# Side-chain swaps in a minibinder against ErpA

The target is the iron-sulfur cluster insertion protein ErpA from Actinomycetota: MITLTDTAAVKVKQLLEAEGATELALRVAVRPGGCSGFSYEMYFDGDVASDDQTLTFGDVRVVVDPASAQLLEGASLDYKDGLQDAGFAINNPNASRTCGCGNSFS

The starting design is a helical minibinder of 66 residues: SPPPETPEEWARFMRREAFRFAMEYSNDREGIREFRRMLRRVVRRHPEARAAARRGLRLLKHFYNQ

The predicted pose of the binder on its target:
């Protein structure tokens, strides 16, 4: 399964609160595309399918479709807040190669 | 897929775009600049998307701790 670090879970909760959407889940998906053949997609989603993987980290629900769950096995979602860069980063042991931005892999 | 029509569809579209830009642009100034460019083009053709566009920009800024 994918995991969220404590910093990622706190950040997602803050974003949900800012949107007034604390009932929504964070959808994490892997889609065809990007410079290496697959790309990550994340967004808030209220539509949960019966075959979705549903996880909880702190107060945050995370949902992952079955195909994406296979490609995200053992992955972690982190949030980094640097001087010049801020954002989510995915560490995925299933990726043999990632683009420079870290948002796609093969 | 068809373009957004309802306020809810526009809100979903803009939230997804905010996440996409945040993931593509680790530099907040660049990400916000490019997102605003996209918003200007979309709202020109779809004035009804303006409220969703404002919320999308707010979400992107929160991504960057702005």
């Amino acid at each position: 399964m994918i995991t969220l670090t404590d910093t990622a879970a706190v950040k997602v909760k803050q974003l949900l609160e800012a949107e007034g959407a604390t009932e929504l889940a964070l959808r994490v998906a892997v889609r065809p595309g990007g410079c290496s053949g697959f790309s990550y997609e994340m967004y808030f989603d209220g539509d949960v399918a019966s075959d979705d993987q549903t996880l909880t980290f702190g107060d945050v629900r995370v949902v992952v479709d079955p195909a994406s769950a296979q490609l995200l096995e053992g992955a972690s979602l982190d949030y980094k807040d640097g001087l010049q860069d801020a954002g989510f980063a995915i560490n995925n042991p299933n990726a043999s190669r990632t683009c420079g931005c870290g948002n796609s892999f093969s | 897929s068809p373009p957004p029509e309802t306020p809810e569809e526009w809100a979903r579209f803009m939230r997804r775009e905010a996440f996409r830009f945040a993931m593509e642009y680790s530099n907040d100034r660049e990400g916000i600049r490019e997102f605003r460019r996209m918003l200007r083009r979309v709202v020109r053709r779809h004035p009804e998307a303006r409220a969703a566009a404002r919320r999308g920009l707010r979400l992107l800024k929160h991504f960057y701790n702005q």

The binder's first helix lies against a target strand running from Glu41 to Phe44. Its third helix meets the target helix bearing Lys11, Leu15 and Glu19, and its tail reaches target Tyr79 and Asp81. Every structure here is predicted, and every binding outcome is inferred from those predictions rather than measured.

Each trial alters the template, meaning the best design so far.

## Trial 1: Arg16 to Ile

Binder Arg16, in the first helix, forms a salt bridge with target Glu41 and rests against Tyr43. With Ile in its place, computed binding goes down. The variant cannot be placed reliably on the target, perhaps because Ile lacks both the reach and the charge of Arg.

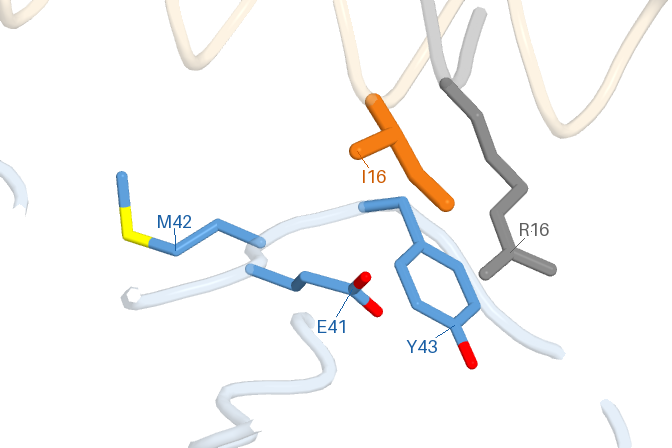
Arg16 to Ile beside target Glu41, Met42 and Tyr43, with the old side chain gray, the new one orange and target residues blue. In every panel, a dashed line is a polar contact in that particular model; the text follows the consensus of the predictions, so the two can differ.

## Trial 2: Phe19 to Asp

Binder Phe19, one turn along, sits among target Leu26, Met42, Tyr43 and Phe44. Asp here is strongly disfavored by the calculation, and no dependable complex emerges. The likely cost is that a small, charged group leaves this hydrophobic patch unfilled and must shed water to enter it.

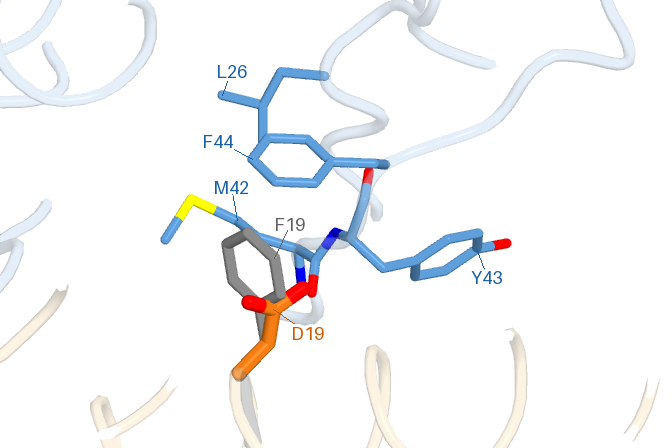
Phe19 to Asp, overlaid on the template's pose, with target Leu26, Met42, Tyr43 and Phe44.

## Trial 3: Ser26 to Trp and Tyr64 to Trp

Ser26, in a binder loop, touches target Asp85, while Tyr64 in the third helix grazes target Ala86. The double swap is predicted to impair binding. Its placement is uncertain, and although either large ring might crowd the interface, their effects cannot be separated.

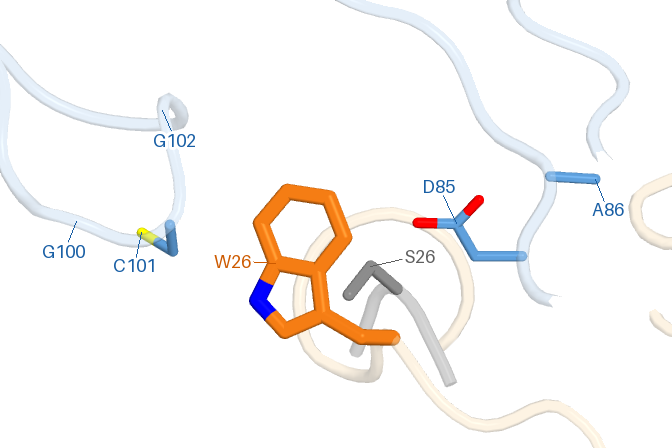
Ser26 to Trp near target Asp85, Ala86 and Cys101.

## Trial 4: Phe19 to Ile and Leu59 to Phe

Binder Phe19 occupies the patch around target Phe44, and Leu59 in the third helix contacts target Leu15 and Glu19. This variant is predicted to bind far more weakly, with no trustworthy arrangement on the target. Both swaps keep hydrophobic character, which suggests that shape also matters for at least one position.

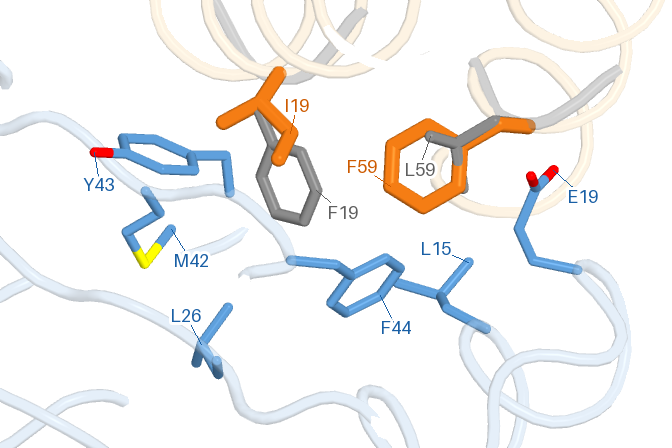
Phe19 to Ile and Leu59 to Phe, overlaid on the template's pose, with target Leu15, Glu19, Met42 and Phe44.

## Trial 5: Arg16 to Val

The template is still the starting design, whose Arg16 meets target Glu41 and Tyr43. Val sends computed binding sharply down and leaves the complex ill defined. Like Ile, it branches close to the backbone, which suits helices poorly, and its even shorter reach may explain the larger loss.

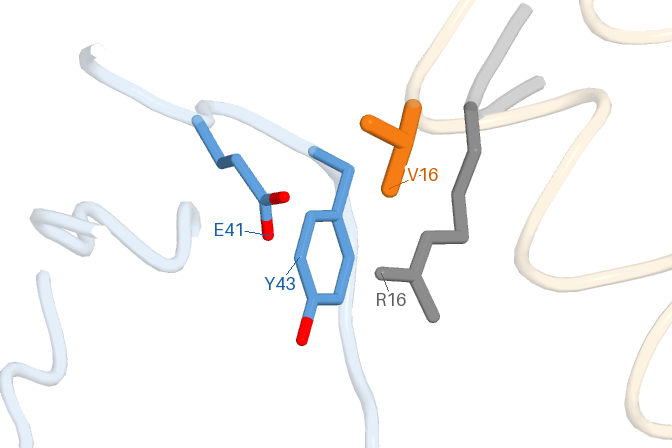
Arg16 to Val beside target Glu41 and Tyr43.

## Trial 6: Arg15 to Trp

Binder Arg15, in the first helix, only brushes target Glu19 and Phe44. The Trp variant is predicted to bind much more tightly and becomes the template.

Trp15 hydrogen-bonds to target Glu19 and lies against Leu24, Tyr43 and Phe44. The indole probably suits this spot because it covers nonpolar surface while offering an NH to the neighboring acid. Binder Arg12 also gains contact with target Tyr43, and binder Phe19 with target Phe88. Binder Arg16 now rests against target Glu41 without the salt bridge.

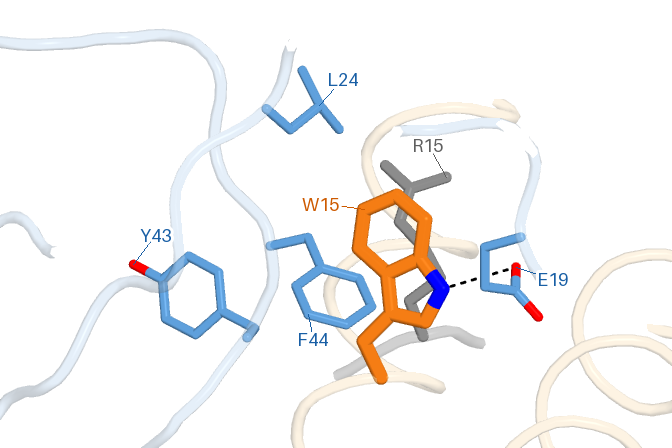
Arg15 to Trp among target Glu19, Leu24, Tyr43 and Phe44.

## Trial 7: Asp28 to Pro

Asp28, early in the binder's second helix, has no consistent target partner. Computed binding is about the same with Pro, so the template stays. Pro28 skims target Gln84, and binder Arg12 gains a salt bridge to target Asp45. Proline is often tolerated at the start of a helix, which may apply here.

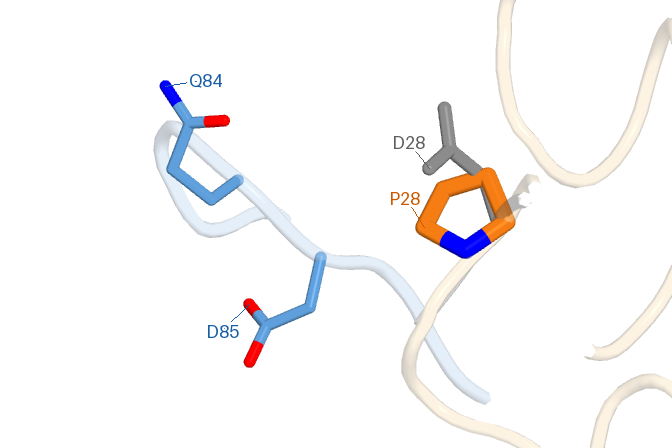
Asp28 to Pro near target Gln84 and Asp85.

## Trial 8: His62 to Met

Binder His62, in the third helix, touches target Ala18 and hydrogen-bonds through its backbone to target Lys11. The calculation has no clear preference, and Met is not kept. It preserves both contacts and adds target Leu15. The backbone bond, available to either residue, may matter more than the side chain.

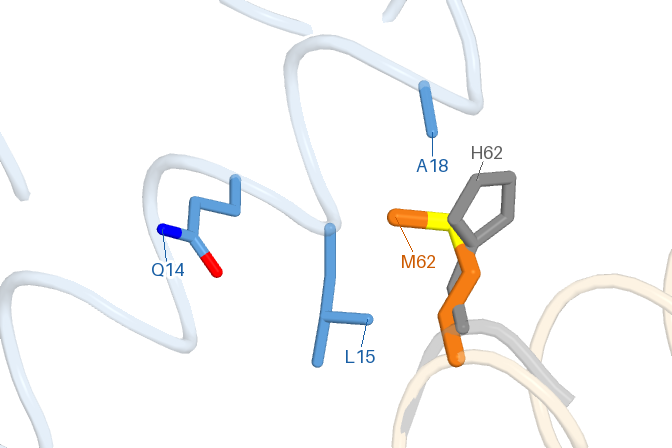
His62 to Met beside target Gln14, Leu15 and Ala18.

## Trial 9: Arg12 to Phe and Leu59 to Pro

Binder Arg12, in the first helix, leans on target Tyr43 and forms a salt bridge with Asp47. Binder Leu59 touches target Leu15, Glu19 and Phe44. Together the swaps are predicted to impair binding severely, and no reliable complex results. Proline within the third helix probably disrupts it, and Phe cannot keep the salt bridge, so either could be responsible.

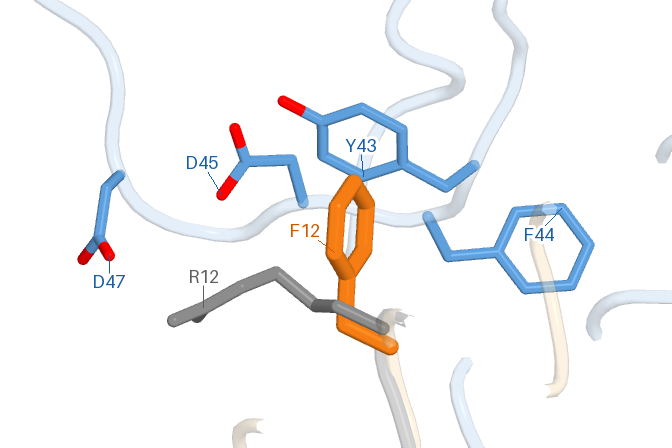
Arg12 to Phe, overlaid on the template's pose, with target Tyr43, Asp45 and Asp47.

## Trial 10: Arg12 to Tyr and Phe63 to Gln

Binder Arg12 meets target Tyr43 and Asp47. Phe63, in the third helix, nestles against target Leu15, Tyr79, Gly87 and Phe88, with backbone hydrogen bonds to Lys11 and Tyr79. Computed binding goes down steeply. The new contacts are too uncertain to read, but removing a positive charge and putting an amide on a nonpolar surface are both plausible costs.

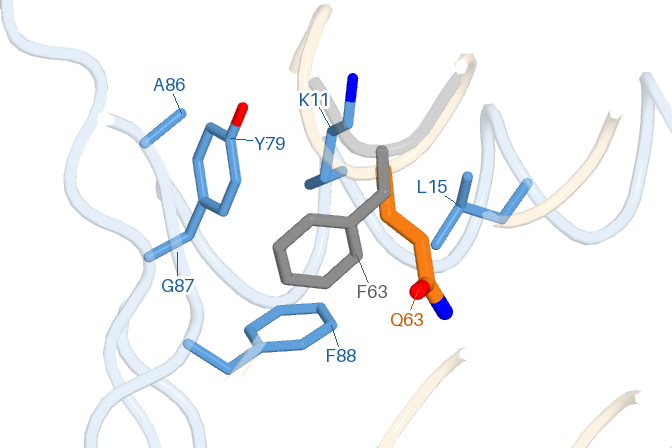
Phe63 to Gln, overlaid on the template's pose, with target Lys11, Leu15, Tyr79 and Phe88.

## Trial 11: Arg16 to Tyr

In this template, binder Arg16 lies along target Glu41 and Tyr43. The Tyr variant is predicted to bind far worse. Tyr16 keeps only the Glu41 contact, and binder Trp15 and Arg55 lose hydrogen bonds to target Glu19. A rigid ring may shift the binder, and all the swaps here so far point to a need for Arg's long, flexible, positive side chain.

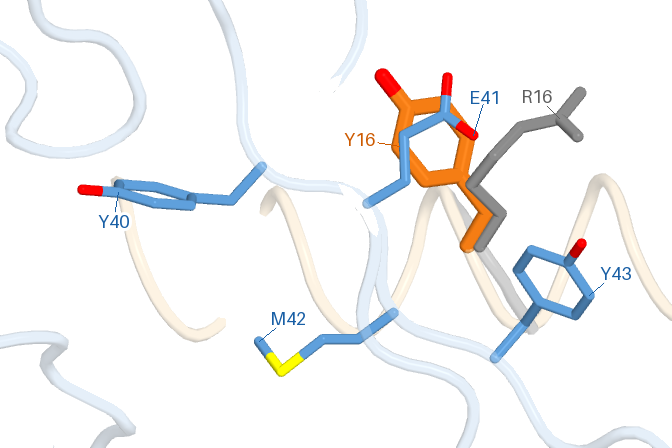
Arg16 to Tyr beside target Tyr40, Glu41, Met42 and Tyr43.

## Trial 12: Arg12 to Lys and Asp28 to Pro

Binder Arg12 engages target Tyr43 and Asp47, while binder Asp28 lacks a lasting contact. Computed binding holds level, and the template is unchanged. Lys12 keeps those partners and adds a salt bridge to target Asp45, and Pro28 lightly touches target Leu83 and Ala86. Binder Tyr64 settles against target Ala86, but binder Leu59 leaves target Phe44, so gains and losses may cancel.

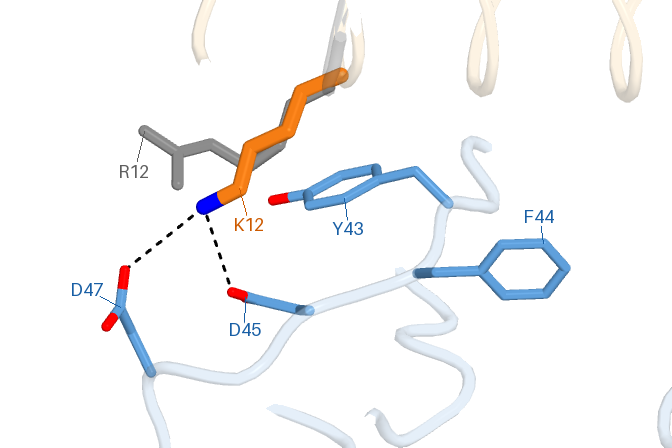
Arg12 to Lys near target Tyr43, Asp45 and Asp47.

## Trial 13: Ser26 to Val

Binder Ser26 sits against target Asp85, loop to loop. Val makes little difference to predicted binding and is not carried forward. It retains that contact and adds a hydrogen bond between its backbone and that of target Ala86. The contacts do not explain why this brings no gain.

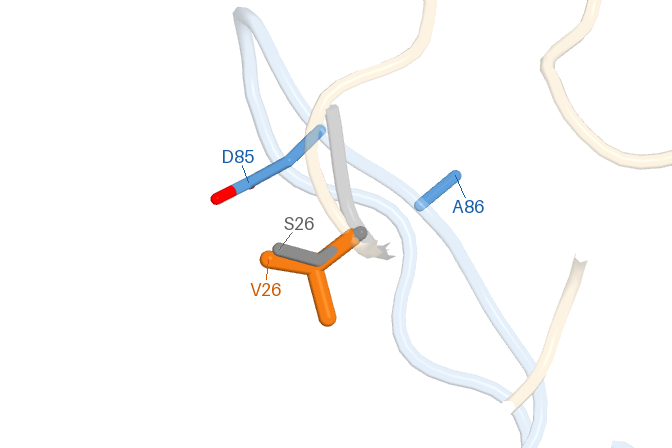
Ser26 to Val beside target Asp85 and Ala86.

## Trial 14: Arg12 to Glu and Asn65 to Ser

Binder Arg12 contacts target Tyr43 and Asp47, and Asn65 in the binder's tail hydrogen-bonds to target Lys11, Tyr79 and Asp81. The pair is disfavored by the calculation.

Glu12 finds no stable partner, probably repelled by the target's aspartates, and the shorter Ser65 makes only a backbone bond to target Lys11. Binder Trp15 and Phe19 also lose some packing. New polar contacts from binder Arg16 and Gln66 apparently fail to compensate.

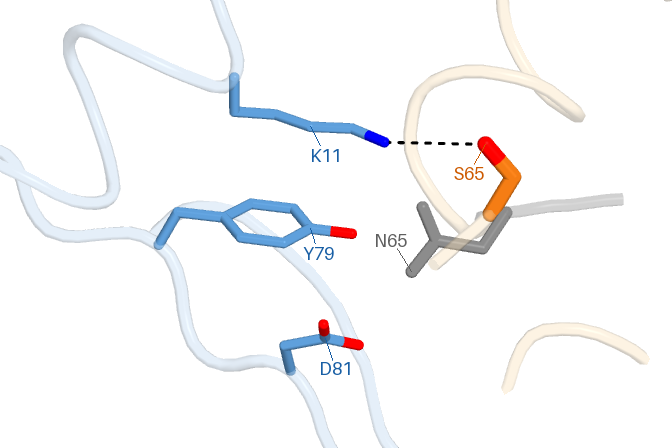
Asn65 to Ser near target Lys11, Tyr79 and Asp81.

## Trial 15: Ala11 to Leu and Arg12 to Lys

Ala11, in the binder's first helix, makes no regular contact, while its neighbor Arg12 meets target Tyr43 and Asp47. This combination is predicted to improve binding, and both swaps join Trp15 in the template.

Lys12 lies against target Tyr43 and Asp45 and forms salt bridges with Asp45 and Asp47. Leu11 just reaches target Glu19, which gains packing from binder Trp15 and loses it from binder Leu59. Lys12 brought no gain alongside Pro28, so Leu11 or the pairing may matter, but neither swap is tested alone.

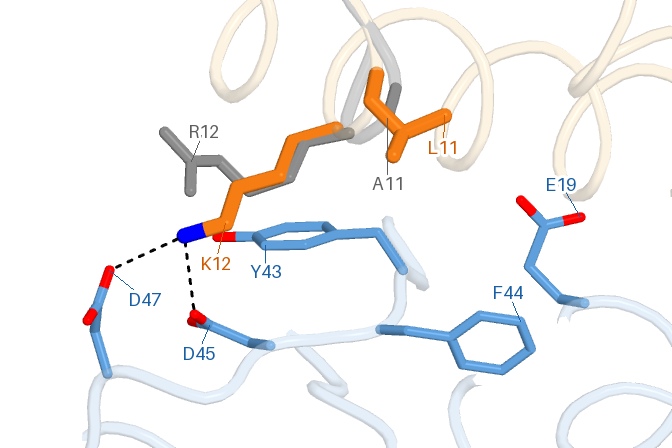
Ala11 to Leu and Arg12 to Lys with target Glu19, Tyr43, Asp45 and Asp47.

## Trial 16: Phe63 to Ile

Binder Phe63 now touches target Leu15, Tyr79, Ala86, Gly87 and Phe88, and its backbone bonds to Lys11 and Tyr79. With Ile, computed binding goes up greatly, and the swap is kept.

Ile63 touches less, retaining target Leu15, Phe88 and the backbone bond to Tyr79. Elsewhere, target Phe88 gains a backbone-to-backbone hydrogen bond with binder Ala22 and contact with binder Met23. Binder Glu24 reaches target Asn103, while binder Ser26 leaves target Asp85. A smaller hydrophobic side chain may let the rest of the binder sit closer.

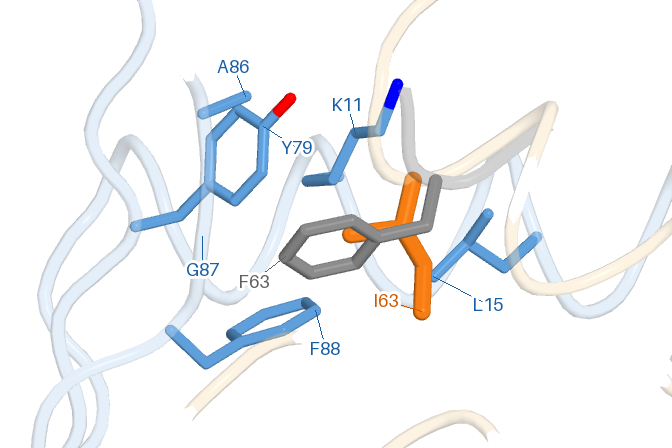
Phe63 to Ile among target Lys11, Leu15, Tyr79 and Phe88.

## The final design

The best design overall carries Leu11, Lys12, Trp15 and Ile63 and is predicted to bind far better than the start, with a confidently modelled interface.

Its sequence is: SPPPETPEEWLKFMWREAFRFAMEYSNDREGIREFRRMLRRVVRRHPEARAAARRGLRLLKHIYNQ

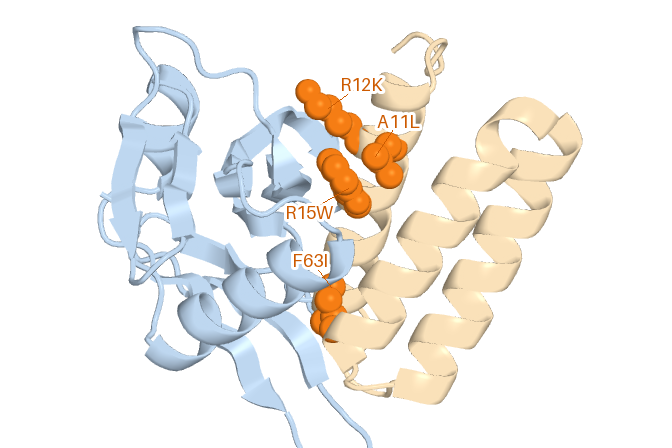
The final complex, with the target pale blue, the binder pale orange and side chains that differ from the start as orange spheres.

## What this target wants from a binder

The predictions favor a hydrophobic center with well-fitted shapes. Binder Trp15 covers target Leu24, Tyr43 and Phe44 while bonding to Glu19. Binder Phe19 fills the adjoining patch, and at binder position 63 the compact Ile is preferred to Phe against target Leu15 and Phe88.

Around that center, they favor a positive residue at binder position 12 facing target Asp45 and Asp47, with Lys12 plus Leu11 the best combination tried, and Arg at position 16 along target Glu41 and Tyr43. Binder Leu59 and Asn65 appear worth keeping, though the evidence comes only from paired swaps. Val26, Pro28 and Met62 in the binder are tolerated without predicted benefit.

The calculations disfavor Asp at binder position 19 and Ile, Val or Tyr at 16. Paired swaps also suggest avoiding an acidic or aromatic residue at 12, Ile at 19, Pro or Phe at 59, Gln at 63, Ser at 65, and Trp at 26 and 64.